# Side-chain edits in a nanobody against a DUF5655 protein

The starting design was a 125-residue nanobody, modelled against the strands and adjoining loops of a DUF5655 domain-containing protein from Paracoccaceae. All structures and binding outcomes described here were computed, not measured.

Target sequence: MKIADLRDEIVAAEAKAAFDVLVDGFAALAGFSVQAHEQGFLNSLRIRRGDDFCFAAIPNDEWVLAYIRRPELRRGQLTPESVMAAFPEARLNNKGEIILRIRDAATAARWLEMIRAVA

Starting design: DVQLVESGGGLVNPGGSLRLSCAASGRLTRNTIMGWFRQAPGKEREFVVAISRGGSTKDAVSLEGRFTISRDNAKNTVYLQINSLRPEDTAVYYCASRGYEEFYISFGEEYFEYWGQGTLVTVSS

Numbering runs sequentially along each chain, without an antibody scheme. In the binder's third recognition loop, CDR3, Phe103 lay across target strand residues Ser44, Arg46, Phe53, Ala56, Ile58 and Tyr67. Binder Tyr100 met target Leu42 and Ile58, and binder Glu101 formed a salt bridge with target Arg91. The binder's Ile33, Ser52, Ser56, Lys58 and Phe107 surrounded target loop residue Phe41. In CDR1, Arg27 and Arg30 paired with target Glu62 and Asp61, respectively.

## Arg30Tyr, Ile51Asp, Tyr100Phe and Phe103Trp

Together, these edits in the binder were expected to lower affinity for the target. The variant could not be placed reliably. Tryptophan may have crowded the target's strands, or aspartate may have disturbed a normally inward-facing position in CDR2.

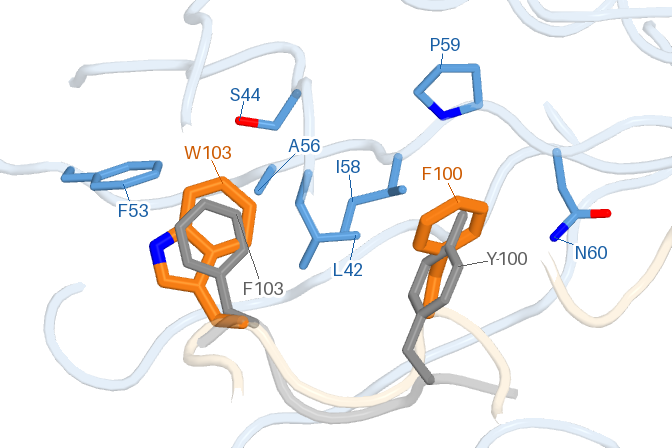
Phe103Trp and Tyr100Phe (old side chains gray, new orange) with target Leu42, Phe53 and Ile58 (blue). Only one of the repeated predictions is pictured each time, with dashes for its possible hydrogen bonds; the description keeps to bonds found in a majority of the models.

## Ser52Asp, Lys58Asn, Tyr100Met and Phe107Met

Against the starting design, this variant lost on predicted affinity. Binder Ser52, Lys58 and Phe107 had all touched target Phe41, so the enclosure of that ring may have suffered, although the new contacts were uncertain.

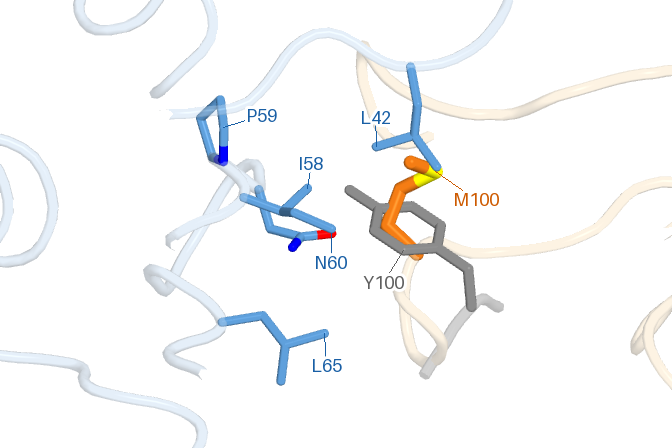
Tyr100Met with target Leu42, Ile58 and Leu65.

## Arg30Asn and Tyr100Phe

Under Arg30Asn and Tyr100Phe, computed affinity moved downward. Neutral asparagine could not keep the salt bridge to target Asp61, and phenylalanine lacked tyrosine's hydroxyl. Without a dependable structure, neither difference could be identified as the cause.

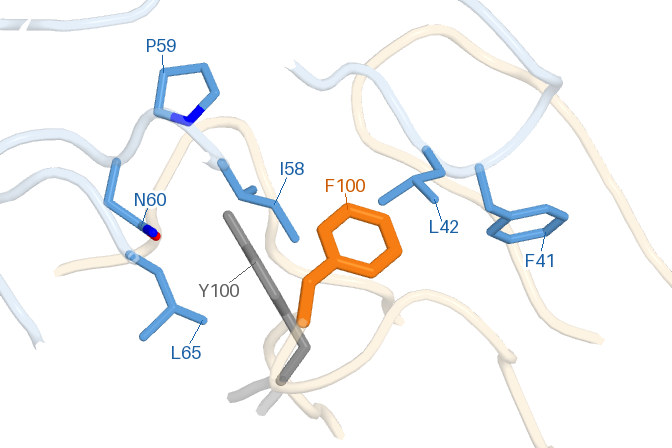
Tyr100Phe with target Phe41, Leu42 and Ile58.

## Thr57Ser and Phe103Asp

Thr57Ser with Phe103Asp was expected to weaken binding. Binder Thr57 had only grazed target Phe41, so the likelier cost was a carboxylate facing the nonpolar target residues Phe53, Ala56 and Ile58. No clear pose emerged to confirm this.

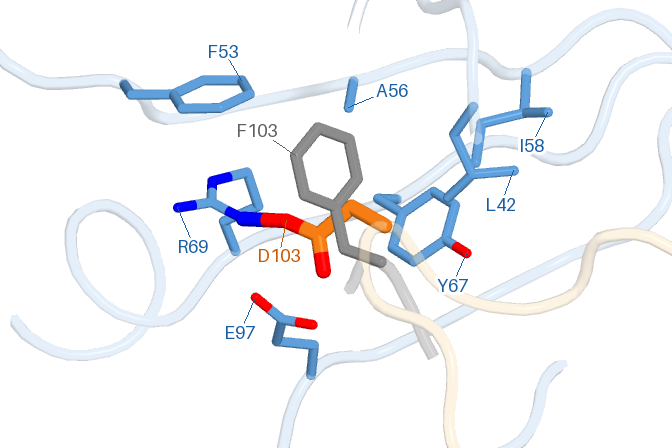
Phe103Asp with target Phe53, Ala56, Ile58 and Tyr67.

## Ser52Tyr and Phe103Tyr

The Ser52Tyr and Phe103Tyr variant trailed the starting design in modelled affinity. Its placement was unresolved, but a large ring at binder position 52 may have crowded target Phe41, and a hydroxyl at 103 may have been costly to bury.

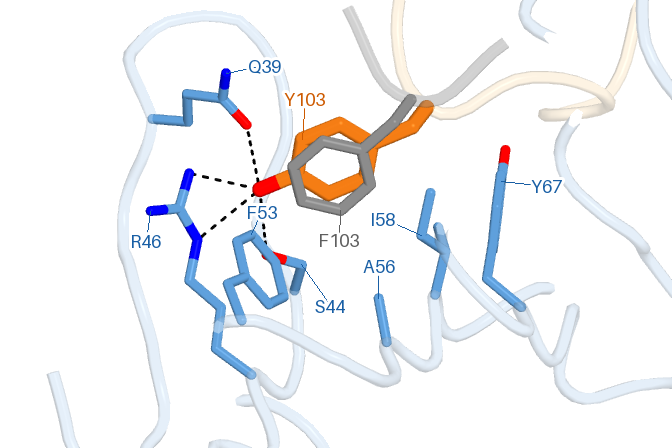
Phe103Tyr with target Ser44, Arg46 and Phe53.

## Ala50Tyr, Tyr100Lys, Phe103Tyr and Phe107Ile

With these edits, predicted affinity fell. They reshaped binder positions 50 and 107 beside target Phe41 and put more polar groups where the binder had met target Ile58. Either change could have mattered, as the complex was poorly defined.

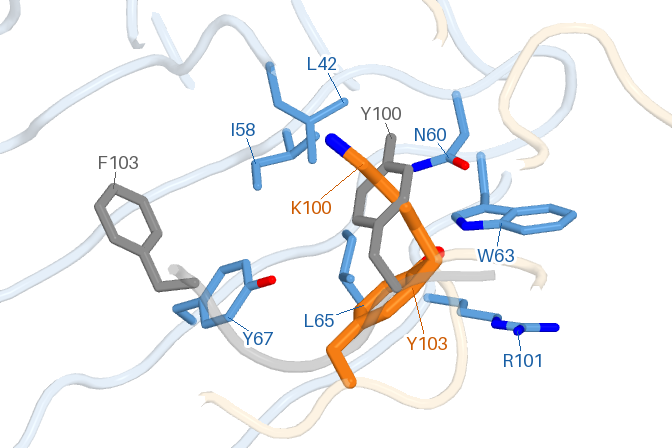
Phe103Tyr and Tyr100Lys, overlaid on the earlier pose, with target Leu42, Ile58 and Tyr67.

## Arg30Leu, Asn31Arg, Ser56Asp and Phe103Leu

This combination was expected to raise affinity, and all four edits were carried forward in the best design so far. Binder Leu103 kept phenylalanine's contacts with target Phe53, Ile58 and Tyr67, gave up Ser44, Arg46 and Ala56, and reached Arg69. Its backbone also hydrogen-bonded to target Tyr67, suggesting that a smaller hydrophobe let the loop settle differently.

Binder Leu30 had no stable partner, so the salt bridge to target Asp61 appeared dispensable. Binder Arg31 rested on target Val11 instead of bonding to Asn60, while binder Asp56 lay against target Gly40 and Phe41 without serine's hydrogen bond. Elsewhere, binder Tyr100 gained a backbone hydrogen bond to target Asn60, binder Ile105 reached target Phe41, and binder Glu101 released target Asn93 and Ile99. No single edit could be credited.

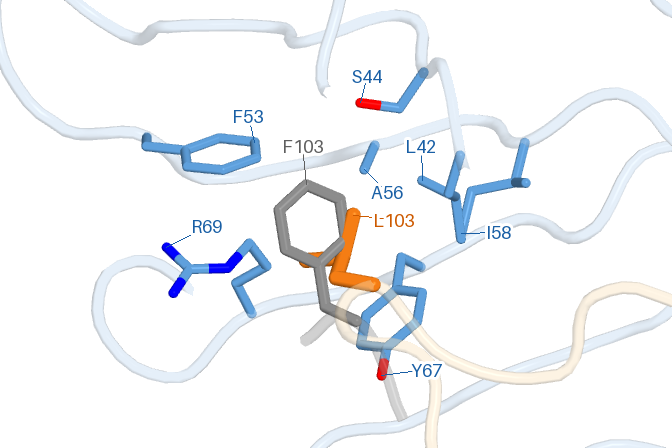
Phe103Leu with target Phe53, Ile58, Tyr67 and Arg69.

## Thr32Ser and Arg53Tyr

Against the best design so far, Thr32Ser with Arg53Tyr lost on predicted affinity. Binder Arg53 had formed a salt bridge with Glu9 on a target helix, which tyrosine could not replace. Serine could in principle keep binder Thr32's backbone bond to target Asp61, making the lost charge the likelier cause, though the pose was uncertain.

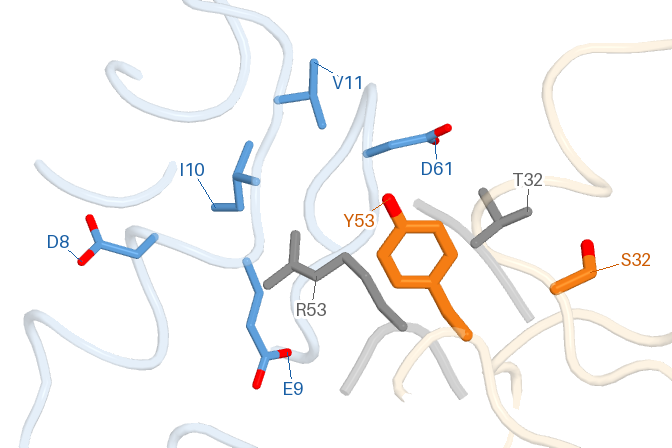
Arg53Tyr and Thr32Ser with target Glu9 and Asp61.

## Thr57Ile, Tyr100Asp, Tyr104Ser and Phe107Ser

Under these edits, computed affinity dropped sharply. Binder Thr57 and Tyr104 had been marginal, whereas Tyr100 had covered target Leu42 and Ile58, and binder Phe107 had met target Phe41. No reliable structure resulted, but small polar replacements probably suited these nonpolar surfaces poorly.

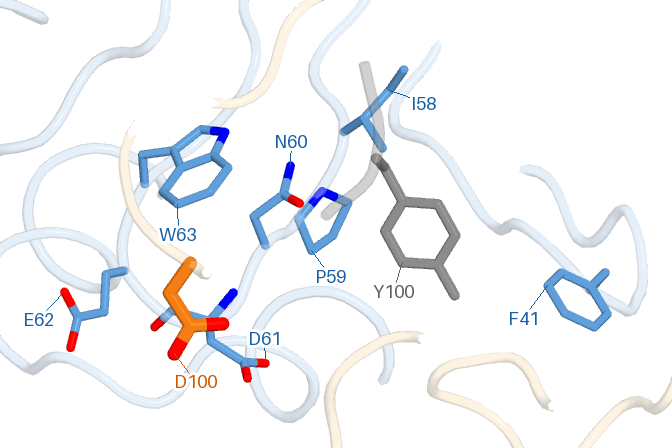
Tyr100Asp, overlaid on the earlier pose, with target Phe41, Ile58 and Asn60.

## Arg53Lys, Thr57Ser, Tyr100Trp and Leu103Glu

This set was expected to lower affinity. Lysine preserved the charge that had faced target Glu9, but glutamate brought a charge to leucine's largely hydrophobic site, and tryptophan added bulk. With the binding geometry unsettled, these remained only possible causes.

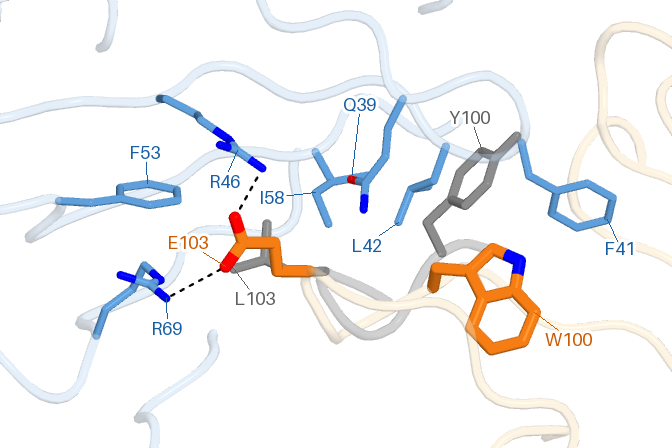
Leu103Glu and Tyr100Trp with target Leu42, Phe53 and Ile58.

## Arg27Leu, Thr29Glu, Arg31Asn and Phe107Asn

This variant fell far behind the best design so far in modelled affinity. Its orientation was unclear, but a more negative CDR1 may have been repelled by target Asp61 and Glu62. The edits also removed the arginine paired with target Glu62 and a ring beside target Phe41.

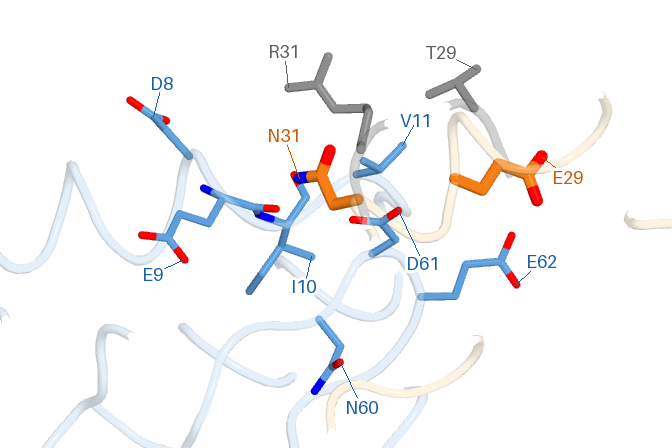
Arg31Asn and Thr29Glu, overlaid on the earlier pose, with target Val11, Asp61 and Glu62.

## Arg53Leu and Gly99Leu

Under Arg53Leu and Gly99Leu, predicted affinity moved downward. Binder Gly99 had only brushed target Asn60 and Trp63. Losing binder Arg53's salt bridge to target Glu9 was a plausible explanation, although no trustworthy pose was obtained.

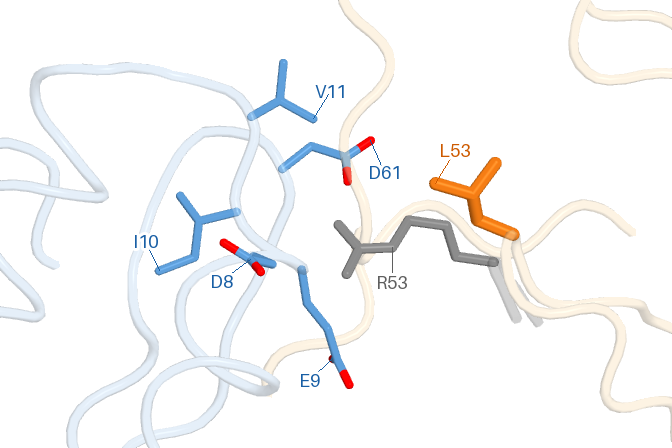
Arg53Leu, overlaid on the earlier pose, with target Glu9 and Asp61.

## Ile51Leu and Leu103Phe

Ile51Leu with Leu103Phe was expected to reduce affinity. Binder Ile51 had scarcely contacted the target, so the result suggested that leucine suited the strands better than the original phenylalanine. An effect of position 51 could not be excluded, and the new contacts were unresolved.

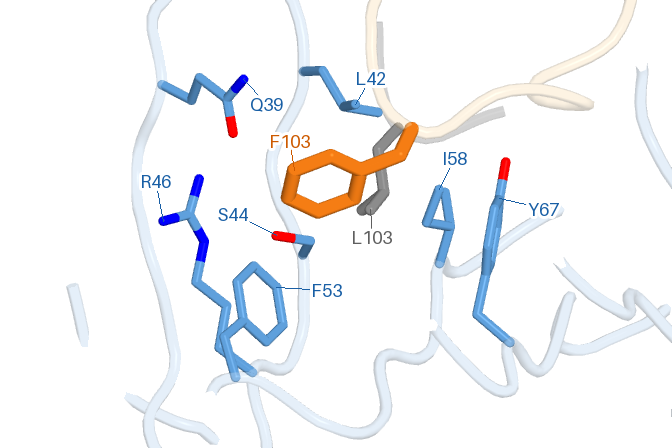
Leu103Phe with target Phe53, Ile58 and Tyr67.

## Leu28Thr, Ser52Ile, Arg53Tyr and Leu103Ser

Against the best design so far, this variant lost heavily on computed affinity. It had no well-defined pose, but probably sacrificed both the pairing with target Glu9 and the hydrophobic cover over target Phe53 and Ile58, while adding bulk beside target Phe41.

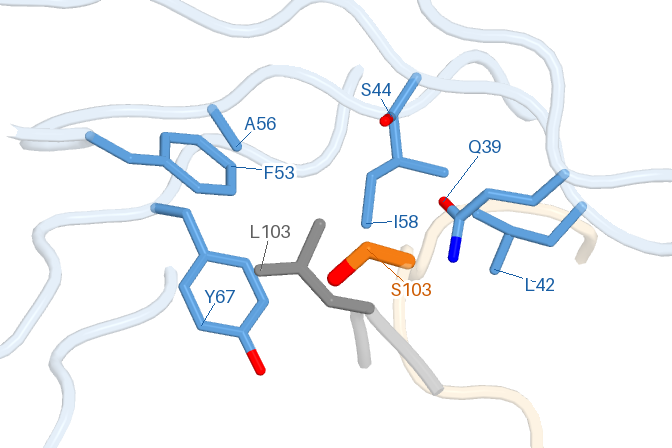
Leu103Ser, overlaid on the earlier pose, with target Phe53, Ile58 and Tyr67.

## Gly99Leu and Tyr100Val

Under Gly99Leu and Tyr100Val, predicted affinity moved strongly upward, and both edits were kept. Their own contacts did not explain the gain: binder Leu99 only skimmed target Asn60 and Arg101, and binder Val100 exchanged tyrosine's packing and hydrogen bonds for slight contact with target Leu42 and Leu65.

Meanwhile, binder Thr29 and the Leu30 backbone gained hydrogen bonds to target Asn60, so removing the large ring may have admitted CDR1 to that loop. Binder Leu103 lost its backbone bond to target Tyr67, and binder Glu113 its salt bridge to target Arg101. Neither edit was tested alone.

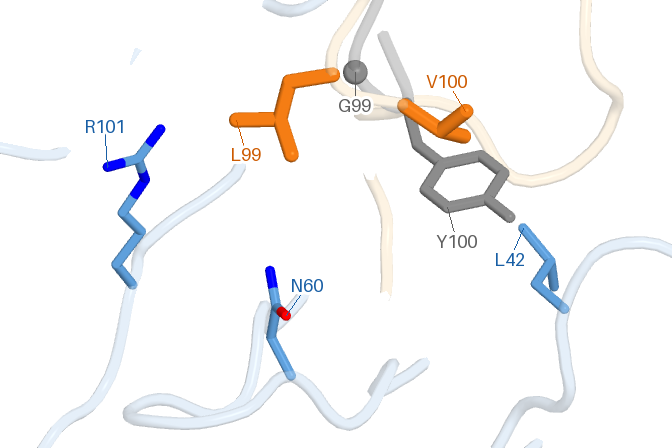
Tyr100Val and Gly99Leu, with the old binder overlaid on the new pose, beside target Leu42, Asn60 and Arg101.

## The resulting design and the target's preferences

The best design overall combined Arg30Leu, Asn31Arg, Ser56Asp, Gly99Leu, Tyr100Val and Phe103Leu. It was predicted to bind far better than the start, with moderate confidence in the interface.

Final design: DVQLVESGGGLVNPGGSLRLSCAASGRLTLRTIMGWFRQAPGKEREFVVAISRGGDTKDAVSLEGRFTISRDNAKNTVYLQINSLRPEDTAVYYCASRLVEELYISFGEEYFEYWGQGTLVTVSS

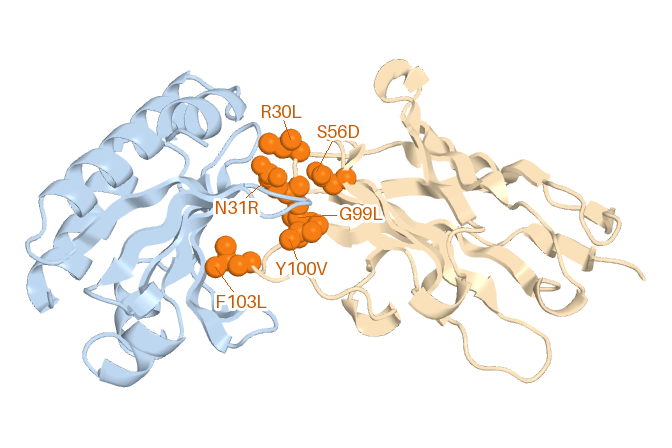
The final complex, with the target pale blue, the binder pale orange and side chains differing from the start as orange spheres.

In the final model, binder Ile33, Ala50, Ser52, Asp56, Lys58, Ile105 and Phe107 enclosed target Phe41, while binder Leu103 covered the strands. Binder Arg31 and Arg53 now paired with target Glu9 and Asp61, respectively, and binder Glu101 with target Arg91 and Arg101.

Because edits always came in groups, individual preferences remained inferences. The predictions favored a binder with leucine at 103, phenylalanine at 107, a small residue at 52 and arginines at 31 and 53, together with aliphatic residues at 99 and 100 and CDR1 hydrogen bonds to target Asn60. They disfavored polar, charged or larger aromatic side chains at 103, disruption of the enclosure around target Phe41, and loss of positive charge opposite the target's acidic residues.